# Substitutions in a minibinder directed at the PH domain of lvsD

The target was the BEACH-type PH domain of the BEACH domain-containing protein lvsD from *Dictyostelium discoideum*.

Target sequence: NKNIKLEFSTQGEIIKPMSVIRIKLQIFTDRLILTSNLIQEDDCIPPKYLKDREYEIKKIIGVQCRRYLLSPTALEFFFIDRKSLLVNFPRGSICAQILKLIG

Starting sequence of the 94-residue minibinder: SRNYRKKQRFKRYVKKFLGELSDEVEEAIDNLAEAVAEYVRSLFYPESVKSKEEAEEKYKKVQEASRSLAKILKGNGLSKAEIQEILDYLERIQ

All structures and changes in binding were predicted computationally, and none was confirmed by measurement.

## Contacts around target M18 and P46

The first mutant carried K80S in binder helix 4, where the lysine had formed a hydrogen bond to the backbone of target D43. Predicted binding was unaffected, and the parent sequence was kept. The serine only grazed target P46, but binder K74 took up a hydrogen bond to the same D43 backbone, which may have compensated.

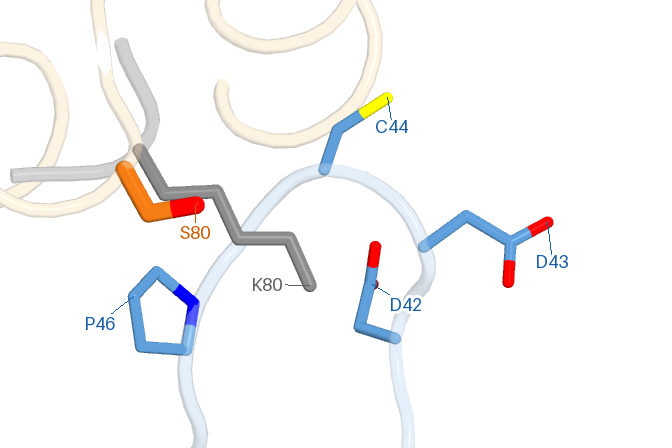
K80S is shown with target D42, D43, C44 and P46, with the old side chain in gray, the new one in orange and target residues in blue. The close-ups each come from a single predicted structure, whose polar contacts are dashed; the text follows the consensus of the predictions, so the two can differ.

The next mutant combined E34D in helix 2 with S66T in helix 3. Binder E34 had no persistent contact, and S66 lay at the fringe of target M18 and I45. The sequence containing both was predicted to bind about as tightly as the parent and was not adopted. The threonine rested against target I45, presumably through its added methyl group, while contacts with target L69 and L70 were lost elsewhere.

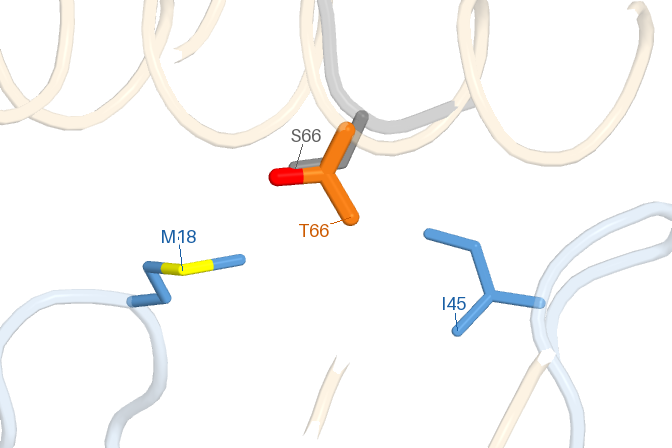
S66T is shown beside target M18 and I45.

Q84V and E91L were introduced together in helix 4. Binder Q84 had touched target P46. Binder E91 had lain against target K16, P17 and M18, formed salt bridges with K16 and K48, and hydrogen-bonded to the S19 side chain and the backbone of M18 and S19. The modelled association was strongly disfavored relative to the parent sequence, and the pair was rejected. The mutant could not be placed reliably on the target. Leucine can reproduce none of the glutamate's polar interactions, making E91L the likelier cause, although it was not tested alone.

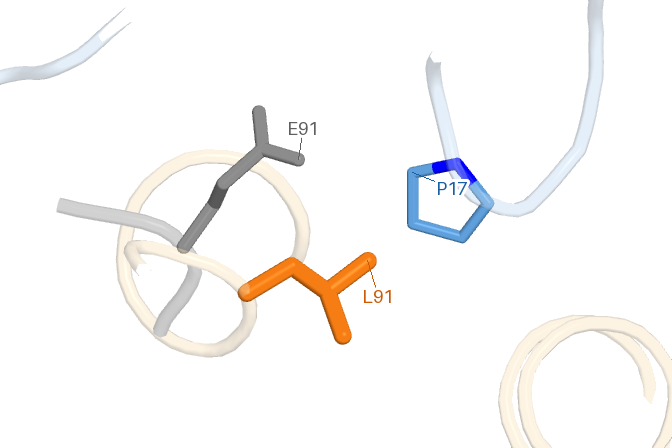
E91L is shown with target P17, the parent binder being superposed on the mutant's pose.

Q94W replaced the binder's terminal residue, which had touched target P17. With the tryptophan in place, the binder was predicted to underperform the parent sequence, which was retained. The new side chain still met P17, and binder L87 gained contact with target M18 while binder L43 lost target I15. These shifts did not clearly explain the decline.

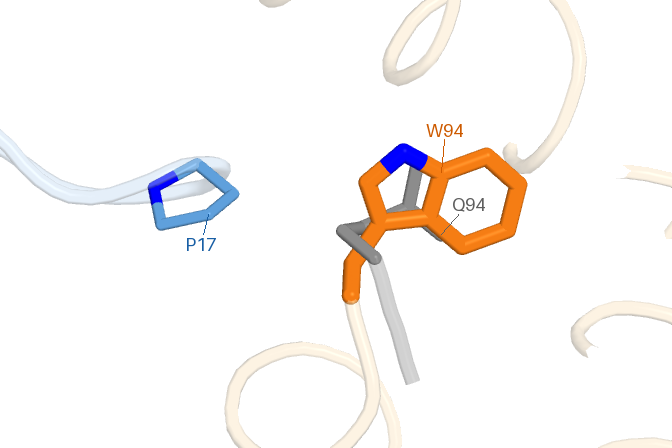
Q94W is shown next to target P17.

## The target's strands and neighboring loops

F44Y added a hydroxyl group to a helix 2 residue that had made no lasting contact with the target. Predicted binding improved, and the mutant became the parent sequence. The tyrosine lay against target strand residues R66 and E76 and formed a hydrogen bond to E76, while binder L87 gained contact with target M18. A phenolic hydroxyl is a good donor to a carboxylate, and here it probably anchored a ring that had previously gone unused.

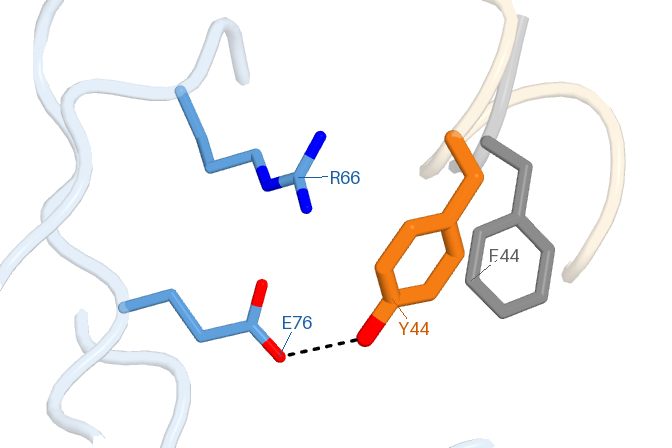
F44Y is shown with target R66 and E76.

K80S was then tested in this new background, where the lysine rested against target P46. The sequence containing it was predicted to bind more loosely and was discarded. The serine scarcely reached that proline, and binder L43, Y44 and P46 lost their contacts with target I15, R66 and R67, respectively. No new hydrogen bond from binder K74 appeared this time, which may be why the same substitution fared differently.

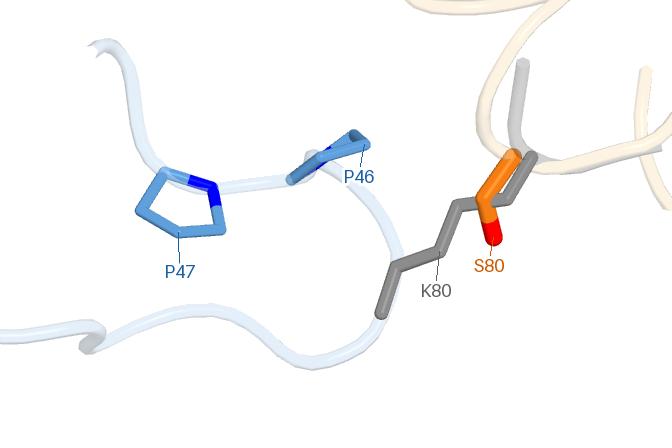
K80S is shown with target P46 and P47.

S66T was next paired with L90N in helix 4. Binder S66 had only skirted target M18 and I45, whereas L90 had sat against M18. The computed association was on par with that of the parent sequence, and neither substitution was kept. The threonine again met target I45 and the asparagine preserved the M18 contact, suggesting that position 90 could accept a polar side chain of similar size.

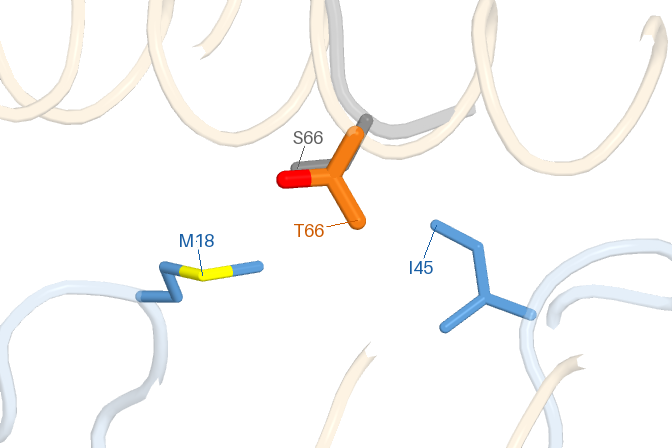
S66T is shown with target M18 and I45.

K80Y and E91I replaced the binder lysine beside target P46 and the glutamate that engaged target K16 through S19 and K48. Predicted binding suffered severely, and the parent sequence stood. No dependable arrangement of the complex emerged. Although K80Y may have contributed, both mutants that made position 91 hydrophobic had now behaved alike, pointing to a need for the glutamate's charge and hydrogen bonds.

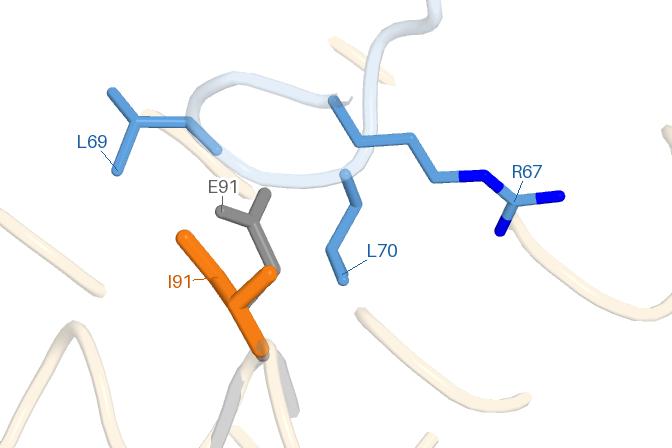
E91I is shown with target R67, L69 and L70, the parent binder being superposed on the mutant's pose.

L43F in helix 2 was combined with K50V in the following loop. Binder L43 had contacted target I15 and Y68, and K50 had brushed target L70. In the model, this binder appeared to underperform the parent sequence, and it was set aside. The phenylalanine kept the leucine's partners and added target L86, while the valine remained peripheral. Contacts with target L69 were lost and those with L70 were rearranged, so the larger ring may have displaced the neighboring segment, though an effect of K50V could not be excluded.

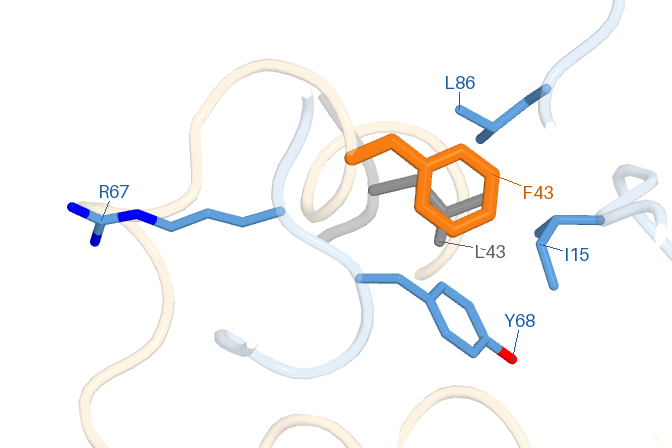
L43F is shown among target I15, R67, Y68 and L86.

## The surface around target P17 and K48

V62D placed a carboxylate in helix 3 where valine had contacted target M18. The sequence containing it was predicted to bind with essentially unchanged tightness and was not carried forward. The aspartate made only glancing contact with target P17 and M18, but binder Q63 gained a hydrogen bond to the M18 backbone, and binder K52 gained one to target S71. These bonds may have offset the loss of nonpolar contact.

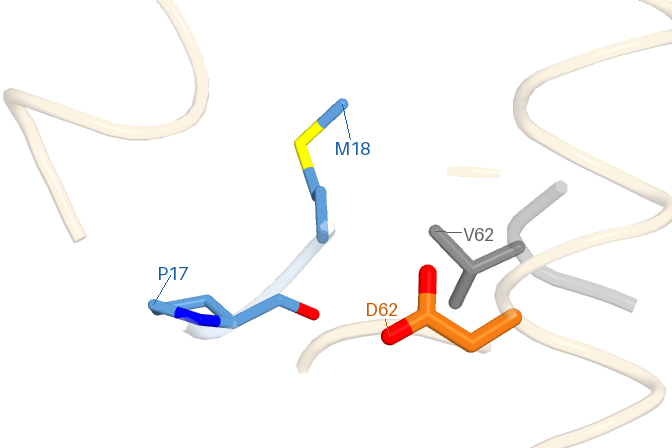
V62D is shown beside target P17 and M18.

Y39V and A55I altered binder residues that had touched target P17 and L69, respectively. The modelled association was comparable to that of the parent sequence, which remained in place. Both new side chains kept those partners, and binder Y59 gained contacts with target K16 and M18 as others around target R66, L69 and L70 lapsed. Branched aliphatic residues thus seemed tolerable at both sites, at least together.

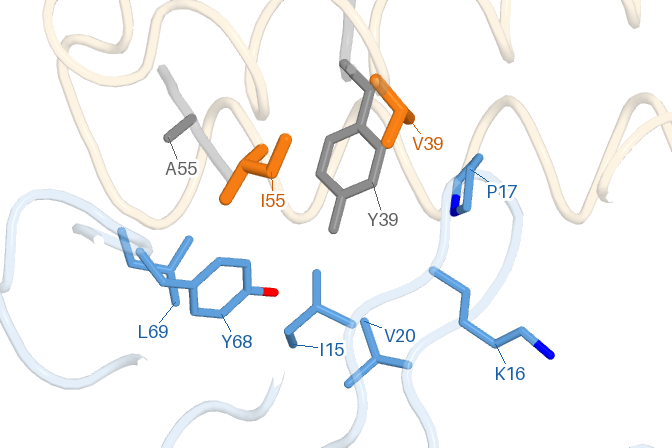
Y39V and A55I are shown with target I15, K16, P17, V20, Y68 and L69.

Y59L in helix 3 was accompanied by Q84R in helix 4. The tyrosine had lain against target S19 and V20, with a hydrogen bond to the V20 backbone, and the glutamine had touched target P46 and K48. With both in place, the binder was predicted to outbind the parent sequence, which it replaced. The leucine only grazed target Y68, and the arginine kept the glutamine's partners despite bringing its positive charge near K48. Binder K52 gained a hydrogen bond to target S71, but the contacts offered no clear explanation, and neither substitution could be credited alone.

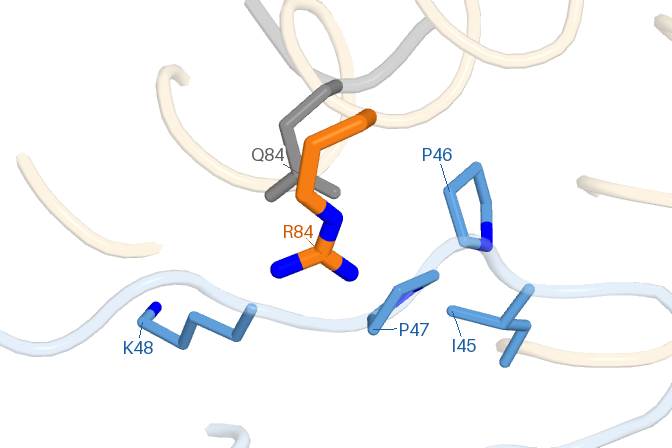
Q84R is shown with target I45, P46, P47 and K48.

V40M and L90N changed binder residues that had rested on target P17 and M18, respectively. Computed binding was largely unaffected, and the pair was not retained. Both contacts survived. Elsewhere, binder R84 gained a salt bridge to target E41 and binder K80 a hydrogen bond to the target D43 backbone, perhaps balancing a lost salt bridge between binder D88 and target K48.

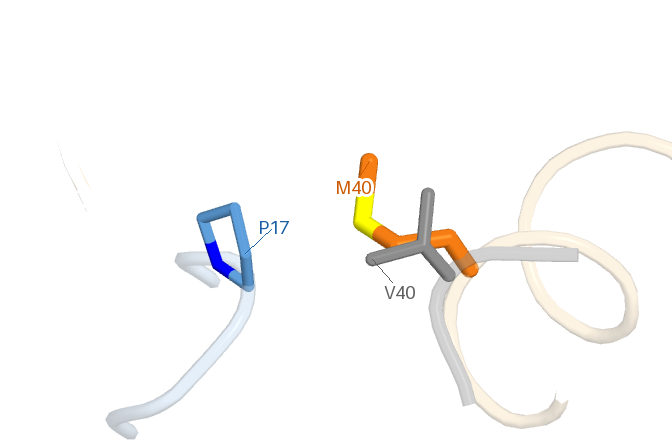
V40M is shown next to target P17.

Y39F was introduced with G75E in helix 3. In this parent, binder Y39 touched target P17 and hydrogen-bonded to target Y68, while G75 had no regular partner. The sequence containing both was predicted to bind more tightly and became the new parent. The phenylalanine settled against target I15, P17 and Y68, and binder V36, L43 and E56 gained contacts with target P17, L86 and L69, respectively. This largely nonpolar patch may have suited a ring without a hydroxyl. Binder E75 made no consistent contact, but replacing glycine could have stabilized its helix, so the credit remained undivided.

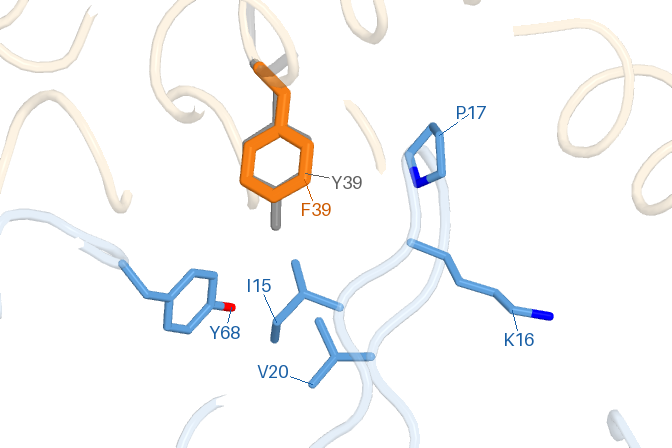
Y39F is shown with target I15, K16, P17, V20 and Y68.

## The target segment from R67 to S71

P46Q and S51M both fell in the binder loop between helices 2 and 3. The proline had contacted target R67, and the serine had lightly brushed target L70. The predicted association was heavily disfavored relative to the parent sequence, and the mutant was dropped. The glutamine met target Y68, L69 and L70 and hydrogen-bonded to the backbone of both leucines, while the methionine found no stable partner. Binder F39, however, lost target I15 and Y68. Removing the proline's constraint may have reshaped the loop at the expense of helix 2 packing, although S51M could also have contributed.

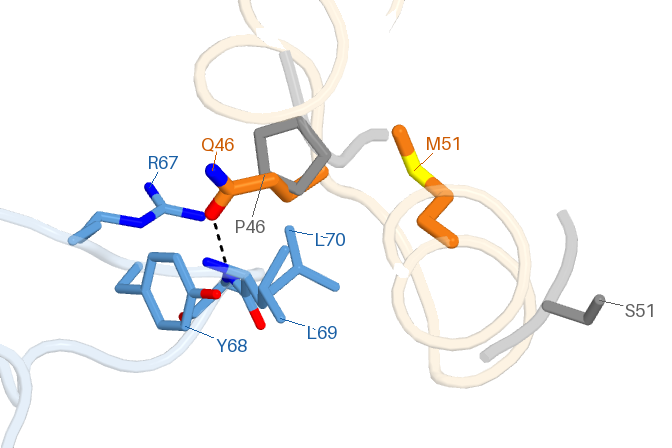
P46Q and S51M are shown with target R67, Y68, L69 and L70, the parent binder being superposed on the mutant's pose.

L43I was paired with K52Q in helix 3. Binder L43 had contacted target I15, Y68 and L86, and K52 had hydrogen-bonded to target S71. With these substitutions, the binder was predicted to outbind the parent sequence slightly, and both were carried forward. The isoleucine retained only target L86, and the glutamine lay at the margin of target L69, L70 and S71. These sparser contacts did not account for the small gain.

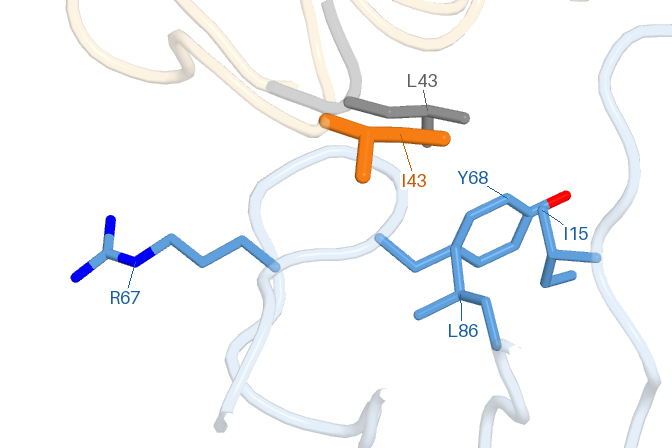
L43I is shown among target I15, R67, Y68 and L86.

A55Y enlarged a helix 3 residue that had sat against target L69. Predicted binding suffered greatly, and the substitution was rejected. The tyrosine still touched L69, but binder F39 lost target I15 and Y68, and binder I43 exchanged target L86 for I15. A new salt bridge between binder E47 and target R67 evidently did not compensate. Because isoleucine had been tolerated here alongside Y39V, the site probably had some room, but too little for a long aromatic side chain.

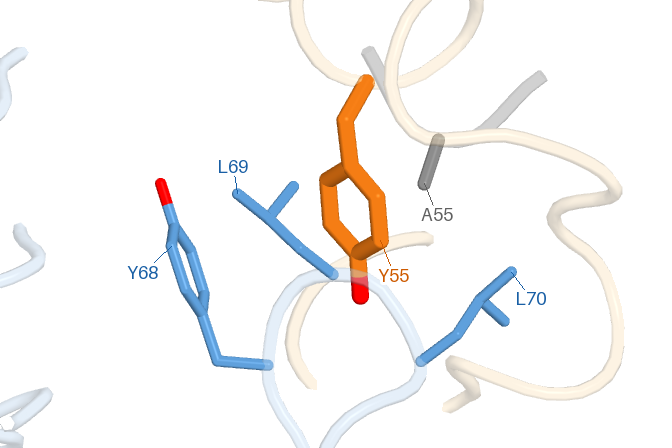
A55Y is shown with target Y68, L69 and L70.

K50S in the binder loop and A81S in helix 4 replaced residues that had no sustained contact with the target. The sequence containing them was expected to bind about as tightly as the parent and was not adopted. Neither serine engaged the target, consistent with both positions lying outside the working interface.

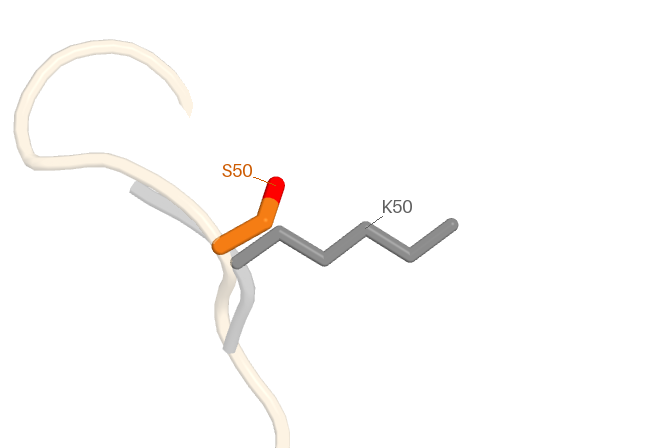
K50S is shown with no target residue near enough to be drawn.

## The interface as a whole

The best design carried Y39F, L43I, F44Y, K52Q, Y59L, G75E and Q84R. It was predicted to bind far better than the starting sequence, and its interface was modelled with confidence.

Final sequence: SRNYRKKQRFKRYVKKFLGELSDEVEEAIDNLAEAVAEFVRSIYYPESVKSQEEAEEKLKKVQEASRSLAKILKENGLSKAEIREILDYLERIQ

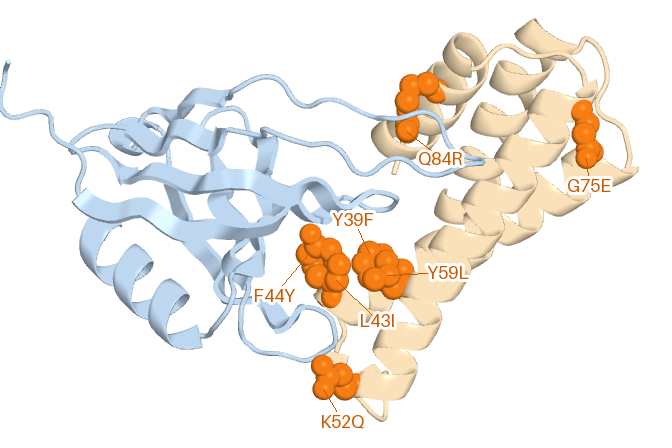
The final complex is shown with the target in pale blue, the binder in pale orange and the side chains that differ from the start as orange spheres.

The predictions favored a binder that surrounded target P17 and M18 with mostly nonpolar side chains, supplied by binder L32, V36, F39, V40, V62, L87 and L90, although positions 62 and 90 tolerated polar replacements. Beside this patch they favored glutamate at binder position 91, bonded to target M18, S19 and K48. Along the target's strands, tyrosine at position 44 gave the only gain traceable to a single substitution, probably through its hydrogen bond to target E76. Phenylalanine at 39, aliphatic residues at 43 and 59, and arginine at 84 were also favored, though each only as part of a pair. Binder K80 lay against target P46, and salt bridges joined binder R67 to target D42 and binder D88 to target K48, although neither bridging residue was varied.

The predictions argued against tyrosine at binder position 55, tryptophan at 94 and, once Y44 was present, serine at 80. Less directly, the paired mutants argued against a hydrophobic residue at 91, phenylalanine at 43 and removal of the loop proline at 46. New contacts around target R67 to L70 were not favored when they came at the expense of the packing of binder F39 against target I15 and Y68.